# Minibinder design against N-(5'-phosphoribosyl)anthranilate isomerase

Target, from Rhodobacterales: MTLPTELTPQHWITHVFSAKSAREGGVVRRKIRDIERYVGLDAFLEELHRRGYHAVENAGQLVIFCNQQPVRIMTGPIFSKRSIRNL

Starting binder: MLSIEDYVFAYRQSRKNAESLYADLIAEGKSEKTARRRALDFFAYAFETHIEDLEQLAEEEAQ

Here is the predicted structure of the unmutated complex.
């Protein structure tokens, strides 16, 4: 499908957060390339901050948690692994 | 598999997205023809995207 040629940042942001998962406080995924094209990454991260949402980048996508709960990376270094890991 | 309600949701959100763009373009002084063309392009993009989001959600719920 062809991307729109002229789309304002605000219309794109509104569209993203109108997704069912976003309205329900779930997860939405968007390509970093599209975020940069239609909004700009810094500006989009400011919008996430305003909403209290968190996000992580993975493989060219931003994974957006549309709620204000903390996010933890569960596969990083852990204290209780084989007991001898840095945090 | 998406339900009829899922398709209705995608349609309604995409219509709202496109109507907002149309109205703003008219307010900026764009012609009706230009505003309609751009709103229809945005509708198609938004609808496909809403469907993809719903498919992902349905897959997660089937787990």
């Amino acid at each position: 499908m062809t991307l729109p040629t002229e789309l304002t940042p605000q219309h794109w942001i509104t569209h993203v957060f109108s997704a069912k998962s976003a309205r329900e406080g779930g997860v939405v995924r968007r390509k970093i390339r599209d975020i940069e094209r239609y909004v700009g990454l810094d500006a989009f991260l400011e919008e996430l901050h305003r909403r209290g949402y968190h996000a992580v980048e993975n493989a060219g996508q931003l994974v957006i948690f549309c709620n204000q709960q903390p996010v933890r990376i569960m596969t990083g270094p852990i204290f209780s692994k084989r007991s001898i890991r840095n945090l | 598999m998406l339900s009829i309600e899922d398709y209705v949701f995608a349609y309604r959100q995409s219509r709202k997205n496109a109507e907002s763009l149309y109205a703003d373009l008219i307010a900026e002084g764009k012609s009706e023809k230009t505003a309609r063309r751009r709103a229809l392009d945005f509708f198609a993009y938004a609808f496909e995207t809403h469907i993809e989001d719903l498919e992902q959600l349905a897959e997660e719920e089937a787990q």

All structures and binding effects here were predicted from modelled interfaces, not measured.

## 1. L21S + L54W + L57T

Binder L21, in helix 1, packed against target H11, while L54 and L57, in helix 2, lay against target K20. Predicted affinity fell sharply, and the variant could not be placed reliably. Shrinking two leucines and enlarging another may have spoiled the fit.

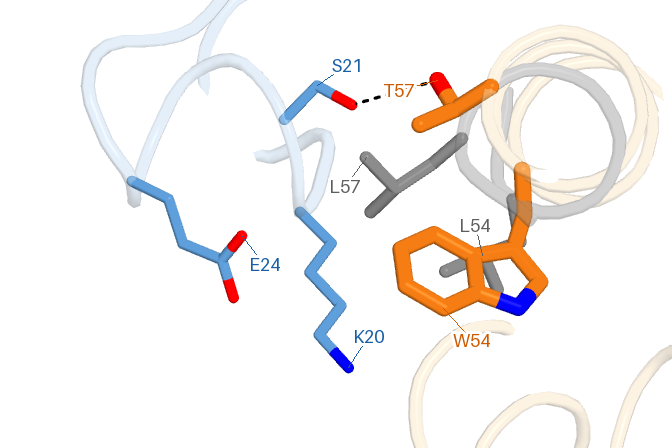
L57T and L54W near target K20, S21 and E24, with old side chains gray, new ones orange and target residues blue. The close-ups each come from a single predicted structure, whose polar contacts are dashed; only those that persist from model to model count as bonds in the text.

## 2. S20A

Binder S20, in helix 1, only grazed target H11. The replacement was predicted to be neutral. Alanine grazed H11 too, suggesting that the hydroxyl contributed little.

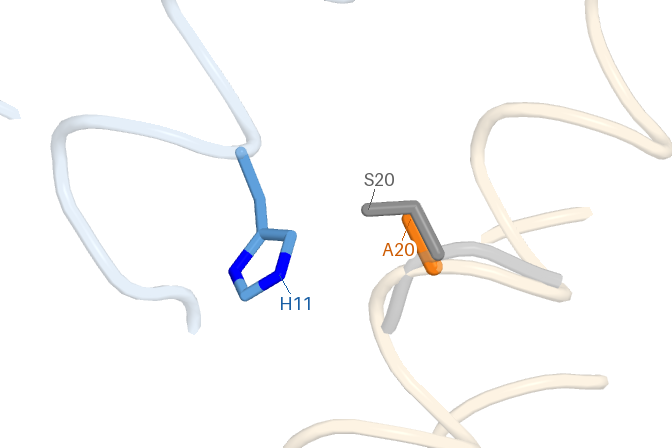
S20A beside target H11.

## 3. A44I + D53Y + L54Q

In binder helix 2, A44 had no stable partner, D53 touched target A19 and formed a salt bridge with R30, and L54 met target K20. Computed binding went far down, with no dependable pose. Losing the aspartate's charge or the leucine's nonpolar surface could explain this.

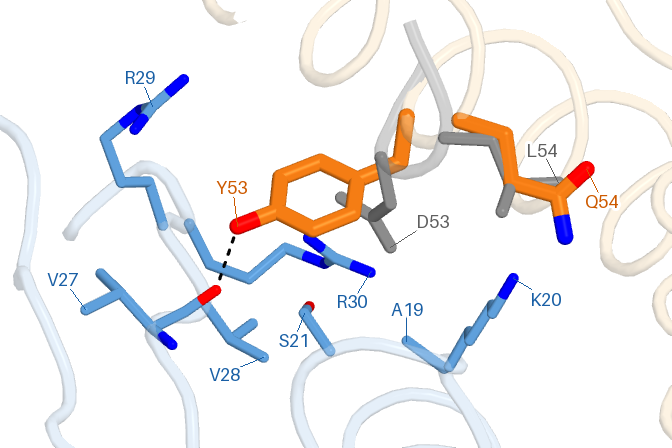
D53Y and L54Q near target A19, K20 and R30.

## 4. F9W + Y45W

Binder F9, in helix 1, packed against target A19, K20 and R23. Y45, in helix 2, covered target M1, L3 and P4 and hydrogen-bonded to W12. The variant was a poorer predicted binder. W9 lost R23, and W45 moved onto target W12 and H15 without that hydrogen bond. The larger rings probably fitted less well.

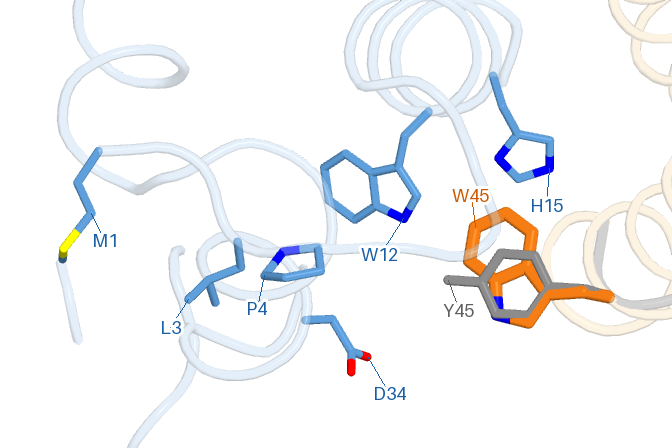
Y45W among target M1, L3, P4, W12 and H15.

## 5. N17Y + D24N + Y45K

Binder N17 and D24, in helix 1, hydrogen-bonded to target H15 and H11 respectively, and binder Y45 to target W12. Together the replacements were predicted to be strongly deleterious. No trustworthy pose emerged, so the cause was uncertain, although lysine could not have reproduced tyrosine's flat packing surface.

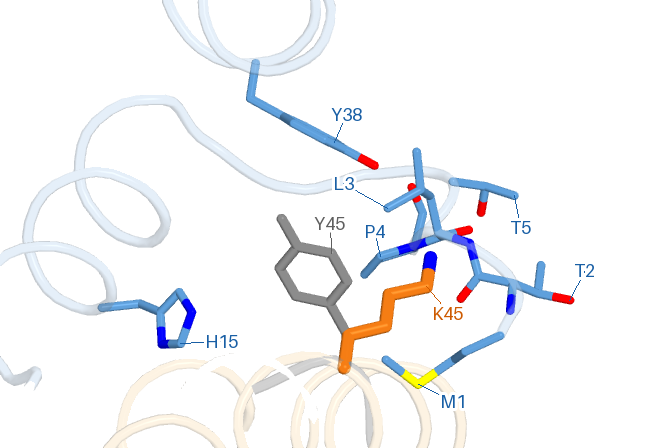
Y45K laid onto the parent's pose, near target L3, P4 and H15.

## 6. E48R

Binder E48, in helix 2, rested against target M1. Predicted affinity hardly moved. Arginine found no lasting partner, so that contact appeared dispensable.

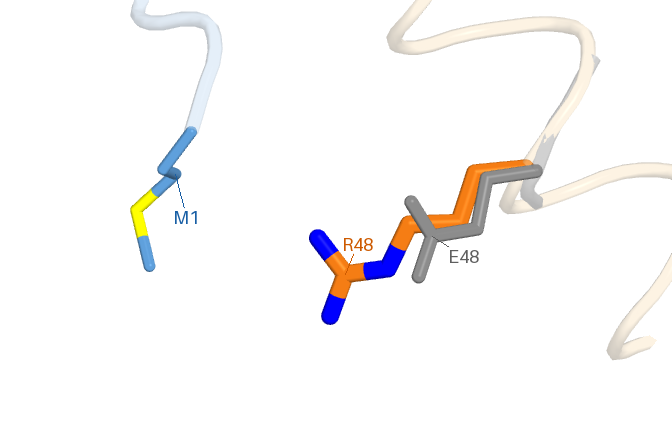
E48R near target M1.

## 7. L57R + E60D

Near the end of binder helix 2, L57 packed against target K20 and E60 paired with target R29. Predicted affinity rose, and this variant became the parent sequence. R57 still lay along K20 and added a salt bridge to target E24, while D60 kept the R29 pairing. The new bridge plausibly outweighed repulsion from K20, though neither replacement was tested alone.

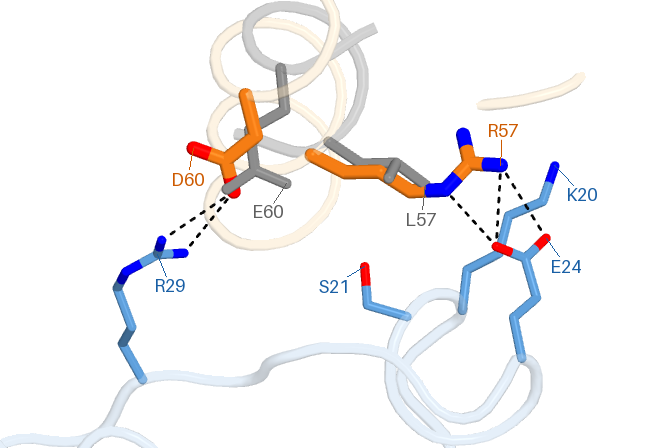
L57R and E60D with target K20, E24 and R29.

## 8. M1P + Q13M + D41E

Binder M1, at the N-terminus, and D41, in helix 2, had no steady partners, while Q13, in helix 1, brushed target S18 and R23. The result was a better predicted binder and became the parent sequence. M13 packed against S18 and R23, E41 skimmed target T2, P4 and T5, and P1 stayed free. Methionine's flexible, nonpolar chain was a likely but unproven contributor.

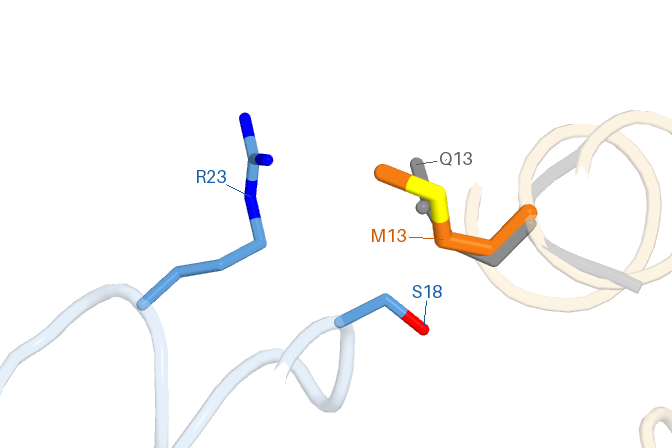
Q13M beside target S18 and R23.

## 9. E41H + Q56W + R57S

In binder helix 2, E41 lightly touched the target's N-terminal loop, Q56 met target R29, and R57 engaged target K20 and E24. Computed binding went down. W56 added target V27, but H41 made no steady contact, S57 only grazed target S21, and binder D60 lost R29. The missing salt bridges probably cost more than the tryptophan supplied.

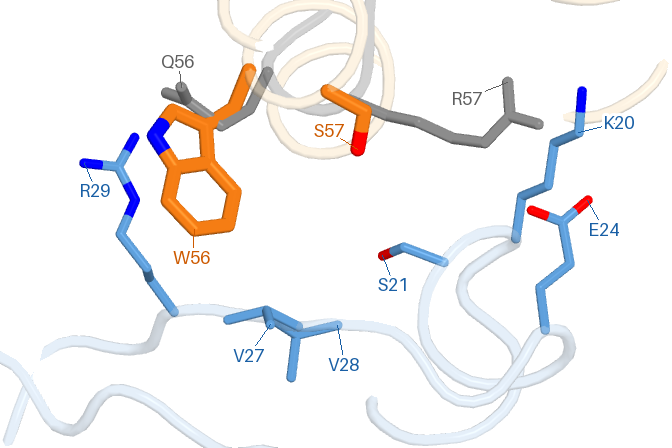
R57S and Q56W near target K20, E24, V27 and R29.

## 10. F42T + E48Y + D60Y

Binder F42, in helix 2, packed against target L7, H11 and H15. E48 now lacked a steady partner, and D60 paired with target R29. Predicted affinity dropped steeply. Y48 reached target M1, but T42 only brushed target P4 and L7, and Y60 lost its partner. The pose shifted, breaking binder H50's hydrogen bond to H15 and D53's salt bridge to R30. Removing the central ring may have undermined the wider interface.

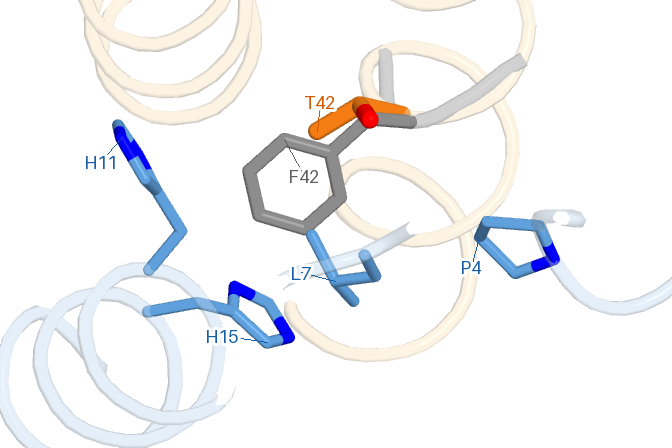
F42T among target P4, L7, H11 and H15.

## 11. R38M + A44P

In binder helix 2, R38 formed a salt bridge with target E6, while A44 had no stable contact. The pair was predicted to be deleterious. Neither new residue engaged the target. Proline tends to disrupt helices and may have been responsible, as may leaving E6 without a replacement partner.

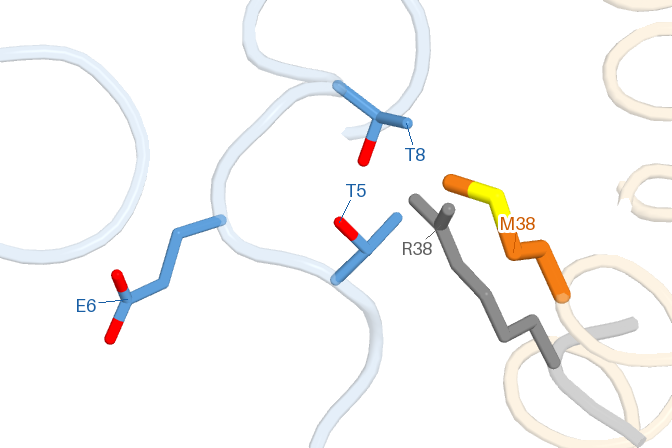
R38M near target T5, E6 and T8.

## 12. S20L + E41N

Binder S20 grazed target H11, and binder E41 skimmed target T2, P4 and T5. Computed binding stayed about level. L20 lightly touched target H11 and T14, and N41 made no steady contact. Both positions seemed peripheral.

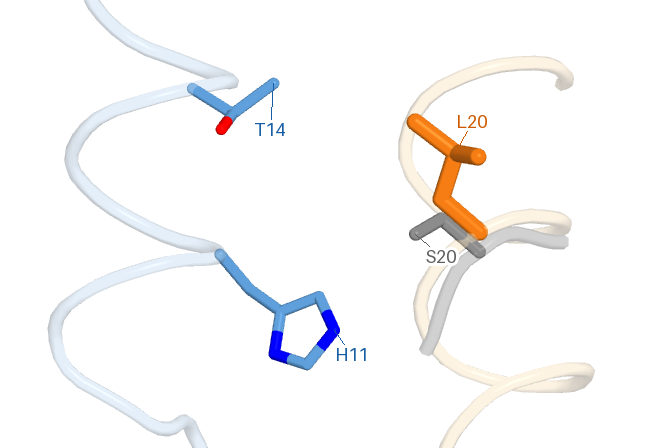
S20L beside target H11 and T14.

## 13. A44R + E48Y

Neither binder A44 nor E48 held a steady contact from helix 2. The variant was a comparable predicted binder. R44 brushed target M1 and Y48 packed against it, apparently to little benefit. This also pointed to F42T or D60Y as the problem in variant 10.

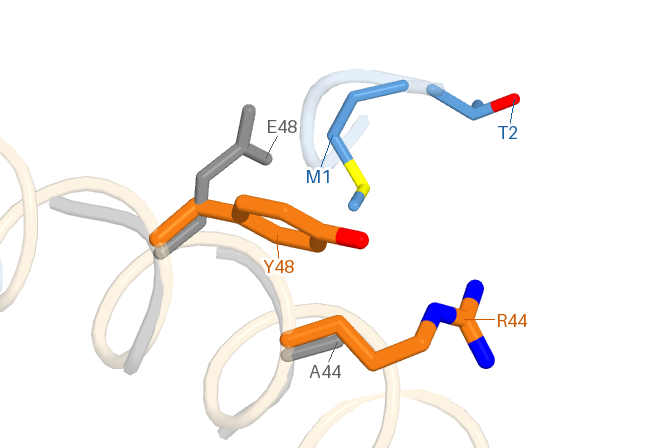
E48Y and A44R near target M1 and T2.

## 14. R12E

Binder R12, in helix 1, had no regular target partner. Reversing its charge was predicted to be neutral. Glutamate found none either, consistent with a position outside the interface.

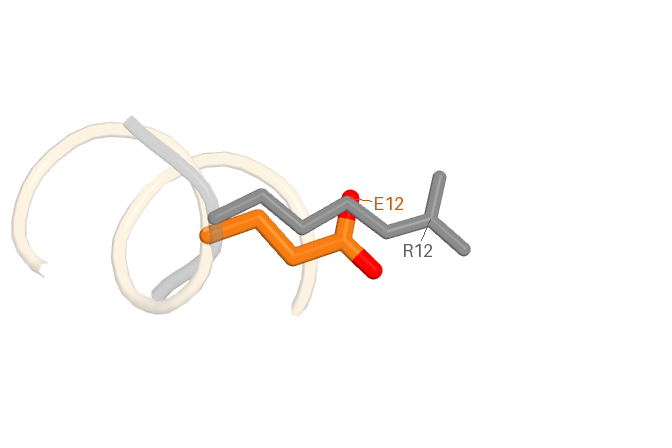
R12E, with no target residue close enough to draw.

## 15. F9H

Binder F9 lay against target A19, K20 and R23. Computed binding went down sharply. Histidine only grazed target S18 and K20, and binder M13 lost its packing on S18. New hydrogen bonds elsewhere did not compensate. The smaller, more polar ring probably covered the nonpolar parts of this patch poorly.

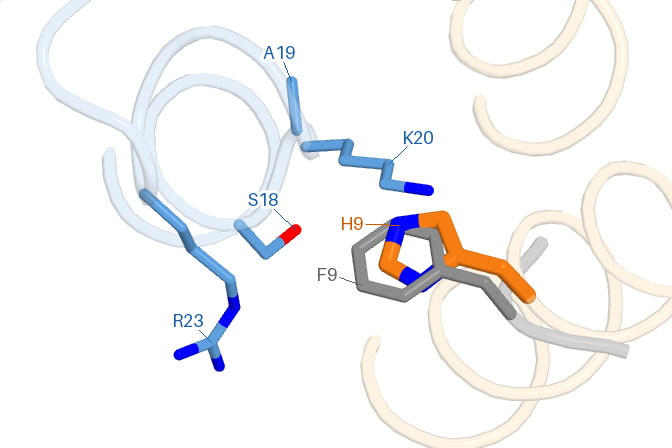
F9H near target S18, A19, K20 and R23.

## 16. D24M + E48D

Binder D24 hydrogen-bonded to target H11, while binder E48 had no steady contact. Predicted affinity was essentially unchanged. M24 packed against target T8 and H11, and D48 against target M1. Binder S20 and the L21 backbone gained hydrogen bonds to H11, perhaps offsetting the one lost.

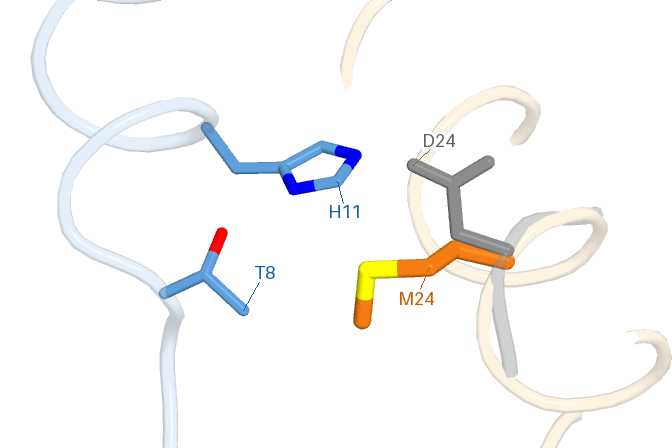
D24M beside target T8 and H11.

## 17. R38V

Binder R38 packed against target E6 and paired with its charge. This replacement was predicted to be beneficial and was kept. V38 packed against target P4 and E6, while binder R37 took over the salt bridge. Binder E41 also settled onto P4, and F42 onto target L3. The compact side chain probably let helix 2 fit the loop more closely without leaving E6 unpaired.

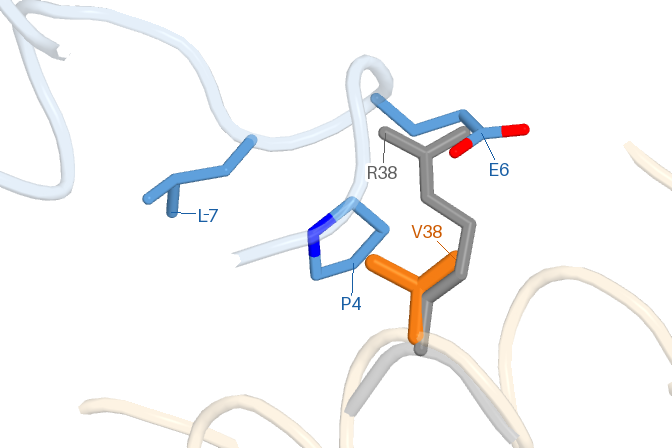
R38V near target P4, E6 and L7.

## The best design and what the target wants

Variant 17 was the best overall, a far better predicted binder than the start, with a confidently modelled interface. It carried M1P + Q13M + R38V + D41E + L57R + E60D.

Final binder: PLSIEDYVFAYRMSRKNAESLYADLIAEGKSEKTARRVALEFFAYAFETHIEDLEQRAEDEAQ

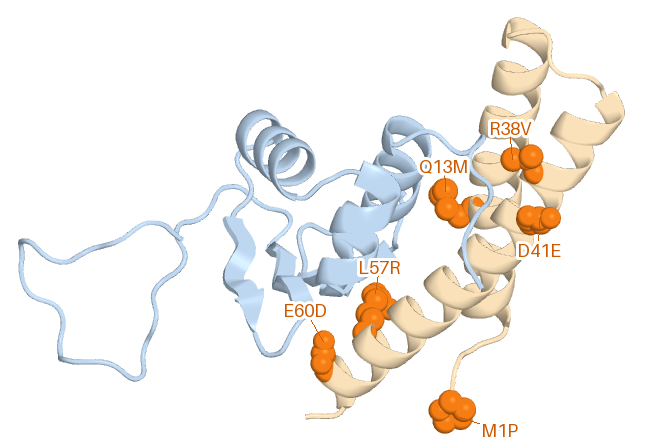
The final complex, with the target pale blue, the binder pale orange and changed side chains as orange spheres.

The predictions favored nonpolar packing along the target helix bearing H11 and H15 and the stretch from S18 to R23. Binder F9 and M13 covered that stretch, while F42 and Y45 met H15 and the N-terminal loop, where compact V38 also fitted. Binder L21 and L54 added packing, and N17 and H50 supplied hydrogen bonds to H15.

Around this core, the models favored complementary charges: binder R37 with target E6, R57 with E24, and acidic residues at binder 53 and 60 with target R30 and R29. Binder positions 12, 20, 24 and 48 tolerated change without predicted gain.

The predictions argued most directly against histidine at binder 9. Evidence from combined replacements also discouraged swapping tryptophan into 9 or 45, shrinking F42, replacing Y45 or L54 with polar side chains, putting proline within helix 2, and removing a salt bridge without another residue to take it over.